# Substitutions in a nanobody against a DUF427 domain-containing protein

Target, a DUF427 domain-containing protein from Actinomycetota: MTKAVFDGVVLAESDDVKVVEGMTYFPLESLTEGVLLDSPTTSRCVWKGKARYWHVQGKSEIATDAAFAYEKPWPLARRLVSDRVAFWQGVEVVED

Starting nanobody, numbered sequentially along the chain: QVQLQESGGGLVQPGGSLRLSCAASGFTFSDYLMSWVRQAPGEGREWVSSISSSGSRTYYADSVKGRFTIARDNVKNTLYLLMDSLKSDDTAVYYCARFDVDDGELSWGQGTQVTVSS

Here is the predicted structure of the unmutated complex.
């Protein structure tokens, strides 16, 4: 069981994660409701495509742009990152 | 039990201002980040703004940045939203919200209606 945790909030929990370039990707359906907040931030990966970002809500603080997903991943990335969200920037990923 | 009571909504002309308040009880208000969310008829909830537990950091959705100001008073256990330069797109029920870390879900009040029309 793998969890993503920020500031006392369990953001996602799943046995079905994928690790790509050191980032752990959780299924969208494993997200706790209400933890992602809209952000206009995007980025581009040369082989995965365009990433969309969200802020992540904790108990006392927000982690800015700490969640991202590739909504229309390019062919080489599809089976790895489709319908998944990854976390960084202060989000801790733990395995039990 | 957690209680959140929004007030201060009303009917206002485009370009007008309103100040919303949210009275909080049933939890240690100063331990929690607080948020405003809104819901227009026929739409899902839209995050508007958040403020850190201490009040030192504020966050805004792009659609309201520069027009709305979030604030809190940890002595009075009250959250505020000062809304300036209101547009018709701001018409919605506004809710104050807190994430309940023990239950893993959002808590919010009954809301206050803001209507912006000419």
């Amino acid at each position: 069981m793998t969890k993503a945790v920020f500031d006392g909030v369990v953001l996602a929990e799943s046995d079905d994660v994928k690790v790509v370039e050191g980032m752990t990707y959780f299924p969208l359906e494993s997200l706790t409701e209400g933890v992602l907040l809209d952000s206009p931030t995007t980025s581009r990966c040369v082989w995965k495509g365009k990433a969309r970002y969200w802020h992540v809500q904790g108990k006392s603080e927000i982690a800015t742009d700490a969640a991202f997903a590739y909504e229309k991943p390019w062919p080489l990335a599809r089976r790895l990152v489709s319908d998944r969200v990854a976390f960084w920037q202060g989000v801790e990923v733990v395995e039990d | 039990q957690v209680q959140l009571q929004e007030s201060g909504g009303g009917l206002v002309q485009p370009g007008g201002s309103l100040r919303l308040s949210c009275a909080a009880s049933g939890f240690t208000f100063s331990d929690y980040l607080m948020s405003w969310v809104r819901q227009a008829p026929g739409e899902g909830r839209e995050w508007v703004s958040s403020i850190s537990s201490s009040g030192s950091r504020t966050y805004y959705a792009d659609s309201v940045k520069g027009r709305f100001t979030i604030a809190r008073d940890n002595v009075k256990n009250t959250l505020y939203l000062l809304m300036d330069s209101l547009k018709s797109d701001d018409t919605a029920v506004y809710y104050c919200a807190r994430f309940d870390v023990d239950d893993g879900e959002l808590s919010w009040g009954q809301g206050t209606q803001v209507t912006v029309s000419s």

All structures and effects on binding were computed, and none has been tested experimentally.

## The CDR loops around target Lys59 and Ser60

Following substitution of valine 101 to serine in CDR3, the binder was predicted to bind far more weakly than the starting design, which remained the current lead. Val101 had rested against target Lys59, whereas serine only grazed target Gly8 and Val9. The salt bridge from binder Arg57 to target Glu61 also disappeared. A small polar group probably covered lysine's hydrocarbon stem less well.

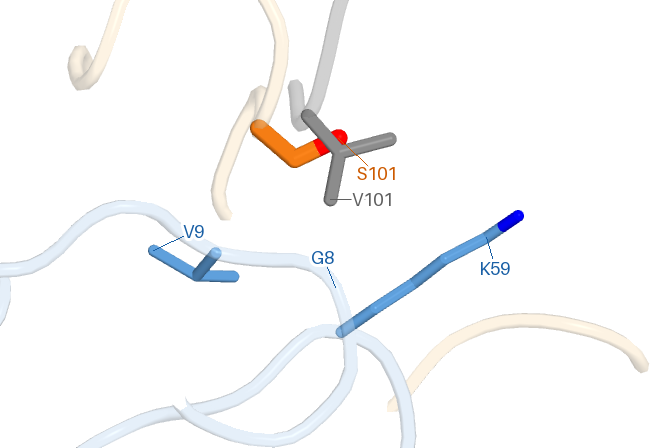
Valine 101 to serine near target Gly8, Val9 and Lys59, with the old side chain gray, the new one orange and target residues blue. Throughout, dashed lines are the polar contacts of just the one model drawn; only those that persist from model to model count as bonds in the text.

The next trial concerned serine 53 to arginine in CDR2: predicted binding worsened greatly. Ser53 had lain against target Ser60, their backbones hydrogen-bonded. The variant could not be placed reliably on the target, leaving its contacts unknown.

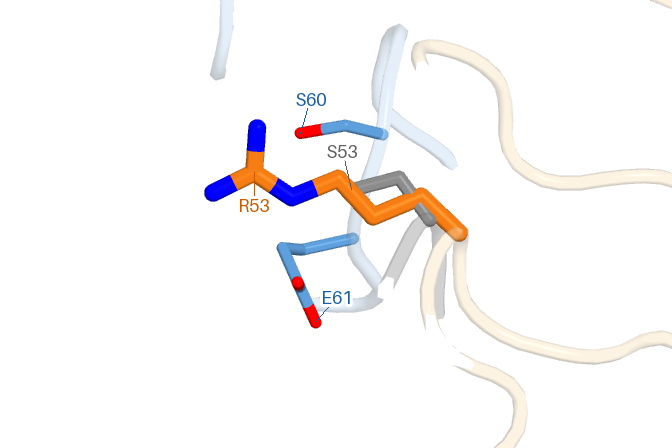
Serine 53 to arginine, with target Ser60 and Glu61.

Tyrosine 32 to glutamine in CDR1 was predicted to be roughly affinity-preserving and was not carried forward. Tyrosine's packing against target Lys59 gave way to marginal contact with Lys59 and Ser60. Binder Arg57 again lost its salt bridge, suggesting that this pairing mattered little.

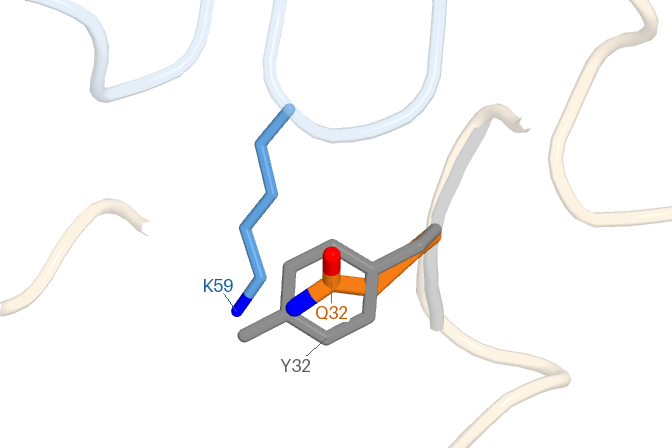
Tyrosine 32 to glutamine beside target Lys59.

After substitution of aspartate 31 to tryptophan in CDR1, the binder was expected to bind more weakly than the current lead. Both residues only skimmed target Lys59 and Ser60, so the contacts did not explain the decline. Removing a negative charge near the lysine may have contributed.

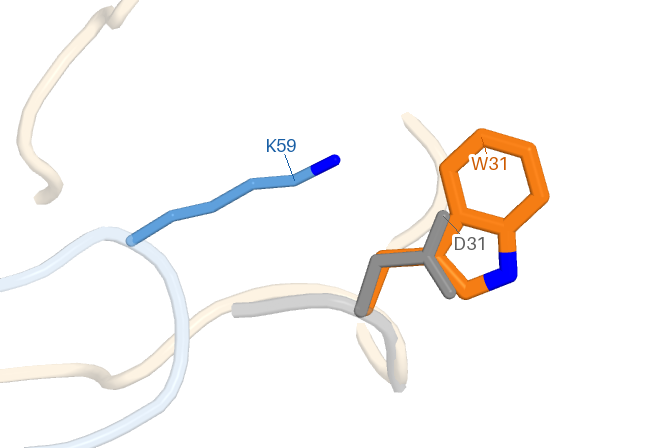
Aspartate 31 to tryptophan near target Lys59.

For valine 101 to proline in CDR3, modeled binding worsened. Proline kept the contact with target Lys59, so that contact alone was insufficient. Its ring restricts the backbone and may have suited the loop less well.

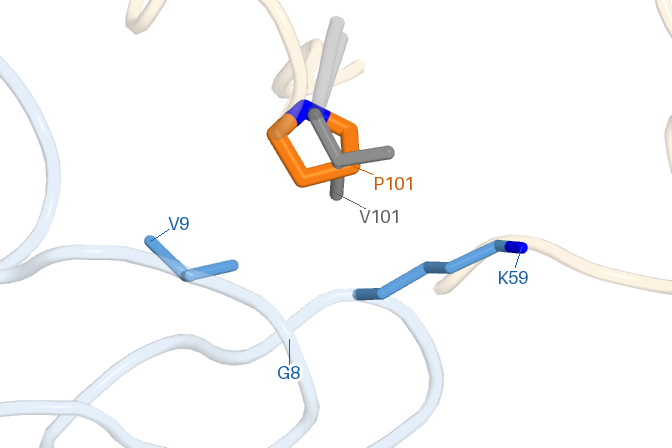
Valine 101 to proline, with target Gly8, Val9 and Lys59.

## CDR3 at target Gly34 and Gln57, and CDR2 at target Ser60

Leucine 106 to tyrosine in CDR3 was predicted to be affinity-enhancing, and this variant became the current lead. Leucine had scarcely reached target Gln57. Tyrosine hydrogen-bonded to Gln57 and to the backbone of target Gly34, against which it also settled, although binder Leu33 lost contact with Gln57. A long ring tipped with a hydroxyl apparently reached polar partners that leucine could not use.

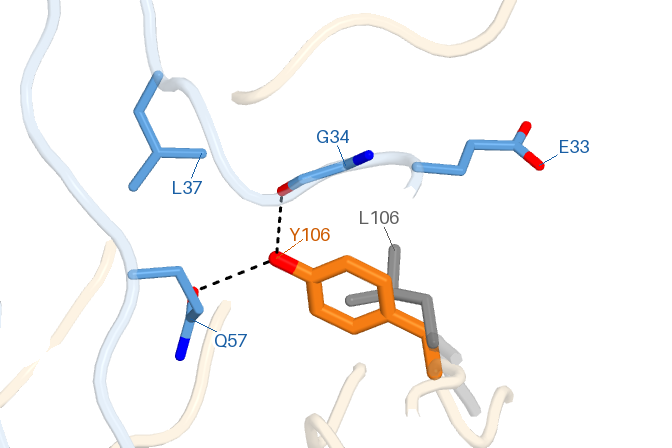
Leucine 106 to tyrosine among target Glu33, Gly34, Leu37 and Gln57.

Following substitution of serine 53 to leucine in CDR2, predicted binding was much weaker than that of the new lead. Leucine still touched target Ser60 but lacked the backbone hydrogen bond. Binder Tyr32 lost its packing, and Leu33 its backbone bond, with target Lys59. Binder Phe99 left target Val35, while binder Val101 gained target Val9. The added bulk may have shifted the neighboring loops.

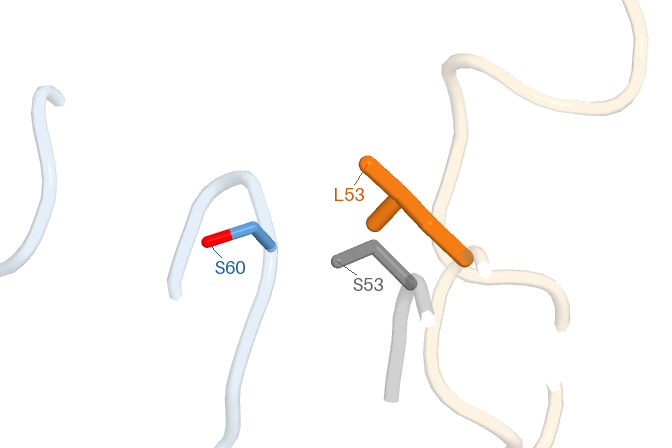
Serine 53 to leucine beside target Ser60.

Serine 53 to lysine was examined next: computed binding worsened. Both the backbone bond and the packing with target Ser60 survived, leaving no evident cause in the contacts. Keeping the bond may explain why the penalty was smaller than with leucine.

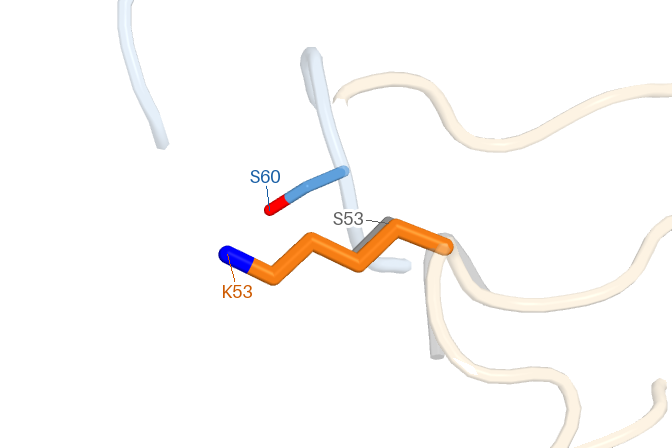
Serine 53 to lysine beside target Ser60.

Tyrosine 106 to histidine in CDR3 was modeled as affinity-lowering. Histidine still met target Gly34 and hydrogen-bonded to target Gln57, but the bond to the Gly34 backbone was gone, perhaps because the shorter side chain could not span the gap. Binder Leu33 regained contact with Gln57, and binder Arg57 lost its salt bridge.

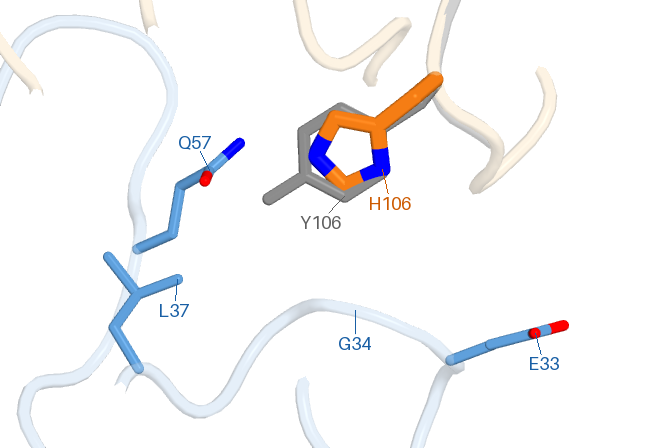
Tyrosine 106 to histidine among target Glu33, Gly34, Leu37 and Gln57.

After substitution of serine 53 to glycine in CDR2, the binder was predicted to bind far more weakly. The backbone bond to target Ser60 persisted without the accompanying packing, and binder framework residue Trp47 lost contact with target His55. Removing the side chain probably cost a close fit and made the loop more flexible.

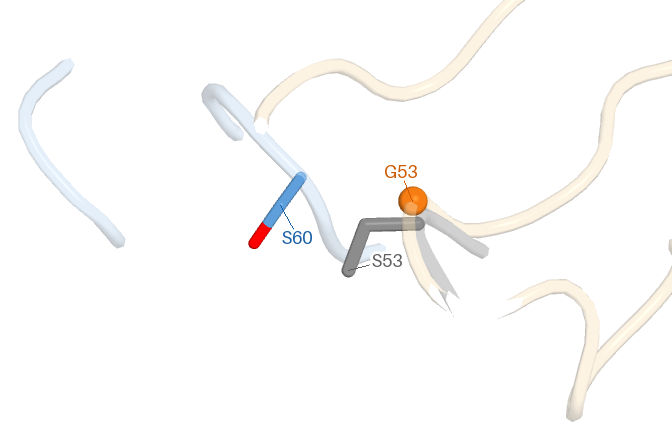
Serine 53 to glycine beside target Ser60.

For serine 53 to methionine, predicted binding worsened sharply. Like leucine, methionine touched target Ser60 without forming the backbone bond. Because both larger residues and glycine fared worse, the site appeared to suit a small polar side chain.

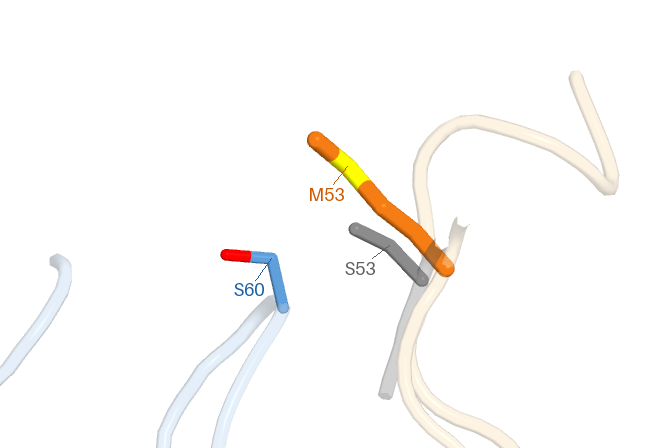
Serine 53 to methionine beside target Ser60.

## CDR1 at target Lys59, and CDR3 at target Val10

Tyrosine 32 to threonine in CDR1 was predicted to be strongly affinity-lowering. The short, branched side chain made only faint contact with target Lys59, where the ring had packed. Glutamine had given up that packing at no evident cost, so its loss could not be the whole explanation.

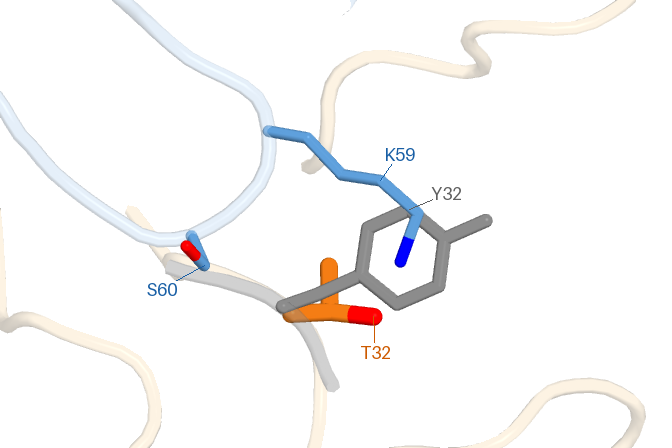
Tyrosine 32 to threonine near target Lys59 and Ser60.

Following substitution of glycine 104 to asparagine in CDR3, the binder was predicted to bind more strongly and became the current lead, retaining Tyr106. Glycine had only brushed target Thr32. Asparagine hydrogen-bonded to Thr32 and lay against target Val10, bonding to its backbone as well. The amide, both a donor and an acceptor, seemed well matched to this strand and the nearby loop. Binder Tyr59 also gained a hydrogen bond to target Glu61.

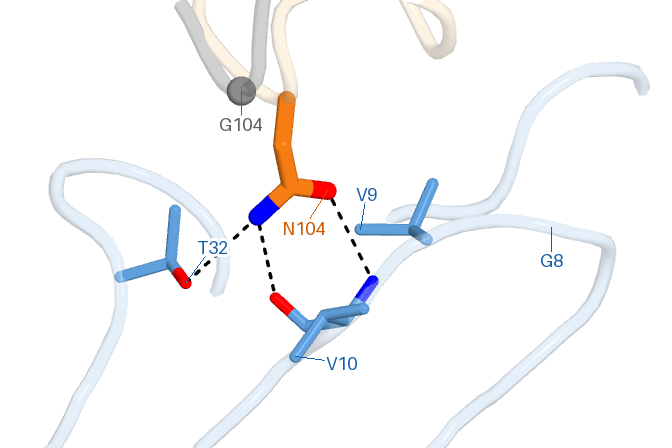
Glycine 104 to asparagine, with target Gly8, Val9, Val10 and Thr32.

The next trial concerned leucine 33 to isoleucine in CDR1: modeled binding worsened greatly. Isoleucine kept the backbone bond to target Lys59 and widened its contact from target Ser60–Ile62 to Gln57–Ile62. Binder Tyr59 exchanged target Glu61 for His55 and Thr64, while binder Asp62 and Tyr106 lost packing against target Pro40 and Gln57, respectively. Branching next to the backbone may have crowded the target loop.

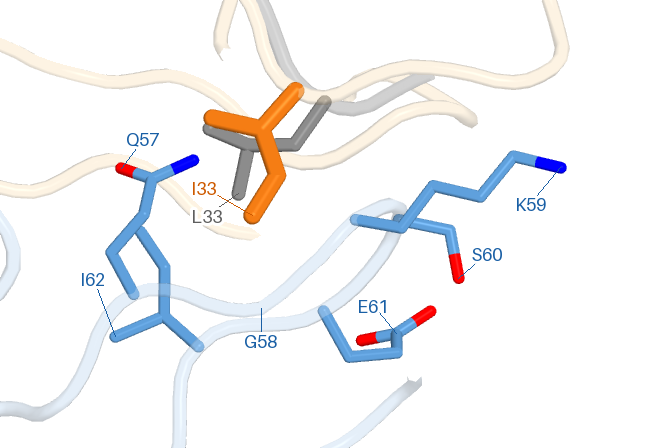
Leucine 33 to isoleucine along target Gln57 through Ile62.

## CDR2 and CDR3 across the target's Thr32–Leu37 and His55–Thr64 loops

Tyrosine 59 to asparagine in CDR2 was computed to be affinity-lowering. Asparagine kept contact with target Ile62, added Leu37, and hydrogen-bonded to target His55 instead of Glu61. Gains elsewhere included a salt bridge from binder Arg45 to target Glu33, but binder Arg57, Asp62 and Phe99 lost their respective links to target Glu61, Pro40 and Val35. The new interactions apparently did not compensate for the ring.

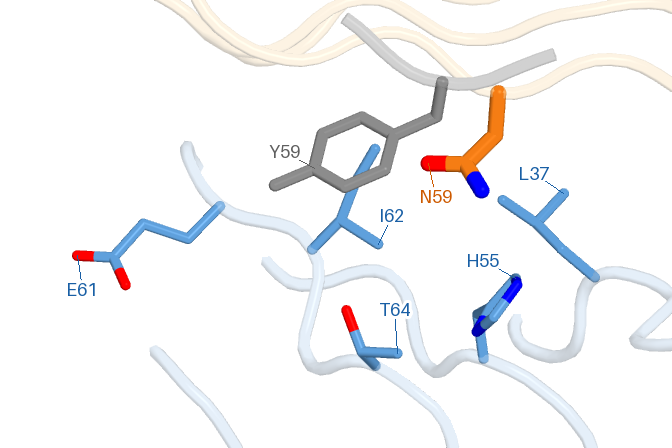
Tyrosine 59 to asparagine among target Leu37, His55, Glu61, Ile62 and Thr64.

After substitution of tyrosine 106 to glutamate in CDR3, the binder was expected to bind far more weakly. Tyrosine had engaged target Gly34 and Gln57, but no dependable binding arrangement emerged for the variant. A flexible, charged side chain was plausibly a poor replacement for the neutral ring.

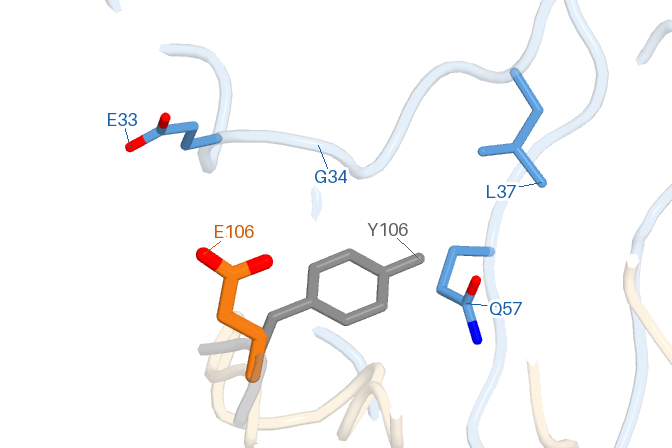
Tyrosine 106 to glutamate, overlaid on the earlier design's pose, with target Glu33, Gly34, Leu37 and Gln57.

For phenylalanine 99 to arginine in CDR3, predicted binding worsened severely. Phenylalanine had covered target Val9, Thr32, Val35 and Gln57. Arginine retained only Val9 and added a hydrogen bond to the backbone of target Glu33. Among other shifts, binder Arg57 and Tyr59 lost their bonds to target Glu61. This partly hydrophobic patch probably accommodated a ring better than a charge.

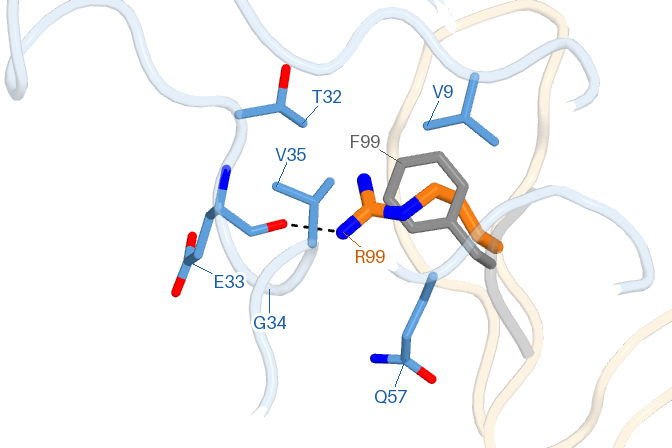
Phenylalanine 99 to arginine, with target Val9, Thr32 through Val35, and Gln57.

## CDR1 along the target's Gln57–Ile62 loop

Tyrosine 32 to glycine was predicted to be affinity-lowering. Packing against target Lys59 dwindled to glancing contact with Lys59 and Ser60. Glutamine, threonine and glycine thus left similar contacts but differed in outcome, although each was tested in a different lead.

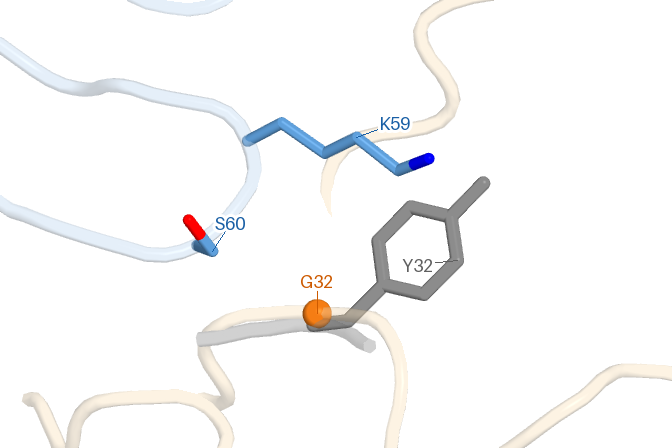
Tyrosine 32 to glycine near target Lys59 and Ser60.

Following substitution of leucine 33 to alanine, the binder was predicted to bind more strongly and became the current lead. Alanine kept the backbone bond to target Lys59 and contact with Ser60, but no longer reached Glu61 or Ile62. Binder Ser50 now met target Ile62, binder Ser53 gained a further hydrogen bond to the target Ser60 backbone, and binder Tyr59 reached target His55. The smaller side chain may have let CDR2 settle closer, outweighing the lost bonds from binder Arg57 and Tyr59 to target Glu61.

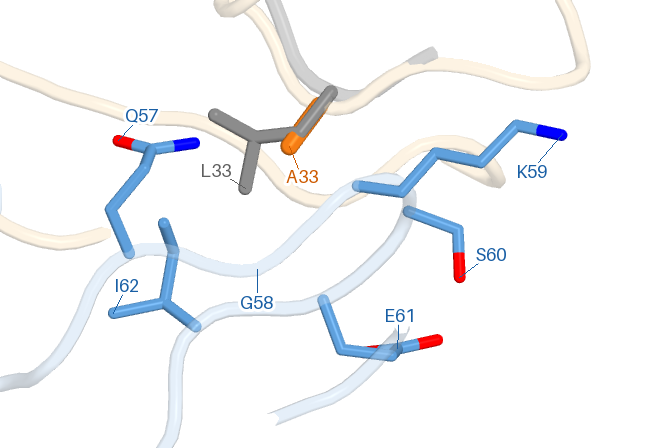
Leucine 33 to alanine along target Gln57 through Ile62.

## The interface as a whole

The best design overall combined leucine 106 to tyrosine, glycine 104 to asparagine and leucine 33 to alanine. Its interface was modeled with confidence, and its predicted binding was far better than that of the starting nanobody.

Final sequence: QVQLQESGGGLVQPGGSLRLSCAASGFTFSDYAMSWVRQAPGEGREWVSSISSSGSRTYYADSVKGRFTIARDNVKNTLYLLMDSLKSDDTAVYYCARFDVDDNEYSWGQGTQVTVSS

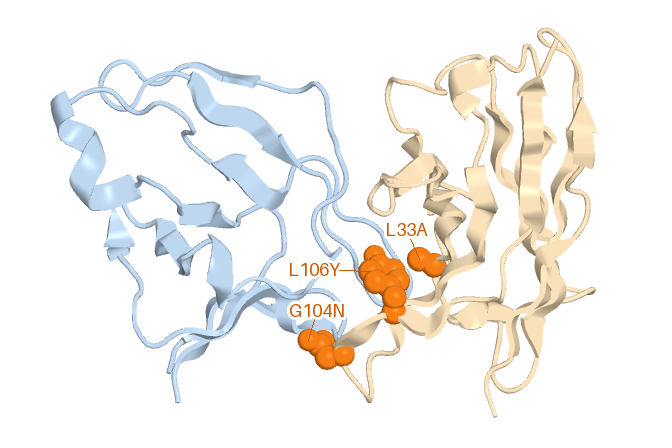
The final complex, with the target pale blue, the binder pale orange and side chains differing from the start as orange spheres.

The predictions favored small residues, binder Ala33 and Ser53, where the binder's backbone bonded to that of target Lys59 and Ser60. Around these, they favored binder Val101 and Tyr32 against target Lys59, with glutamine tolerated at 32 in the starting design, and an aromatic binder Tyr59 across target His55, Ile62 and Thr64. In CDR3, they favored a hydrophobic ring at 99 over target Val9 and Val35, an amide at 104 for target Val10 and Thr32, and tyrosine at 106 for target Gly34 and Gln57. Binder framework residues Trp47 and Asp62 also contacted the target but were never varied.

The predictions disfavored bulky residues or glycine at binder position 53, isoleucine at 33, threonine or glycine at 32, tryptophan at 31, asparagine at 59, serine or proline at 101, arginine at 99, and glutamate or histidine at 106. The salt bridge to target Glu61 appeared dispensable, whereas every retained substitution came with a new hydrogen bond to the target's backbone.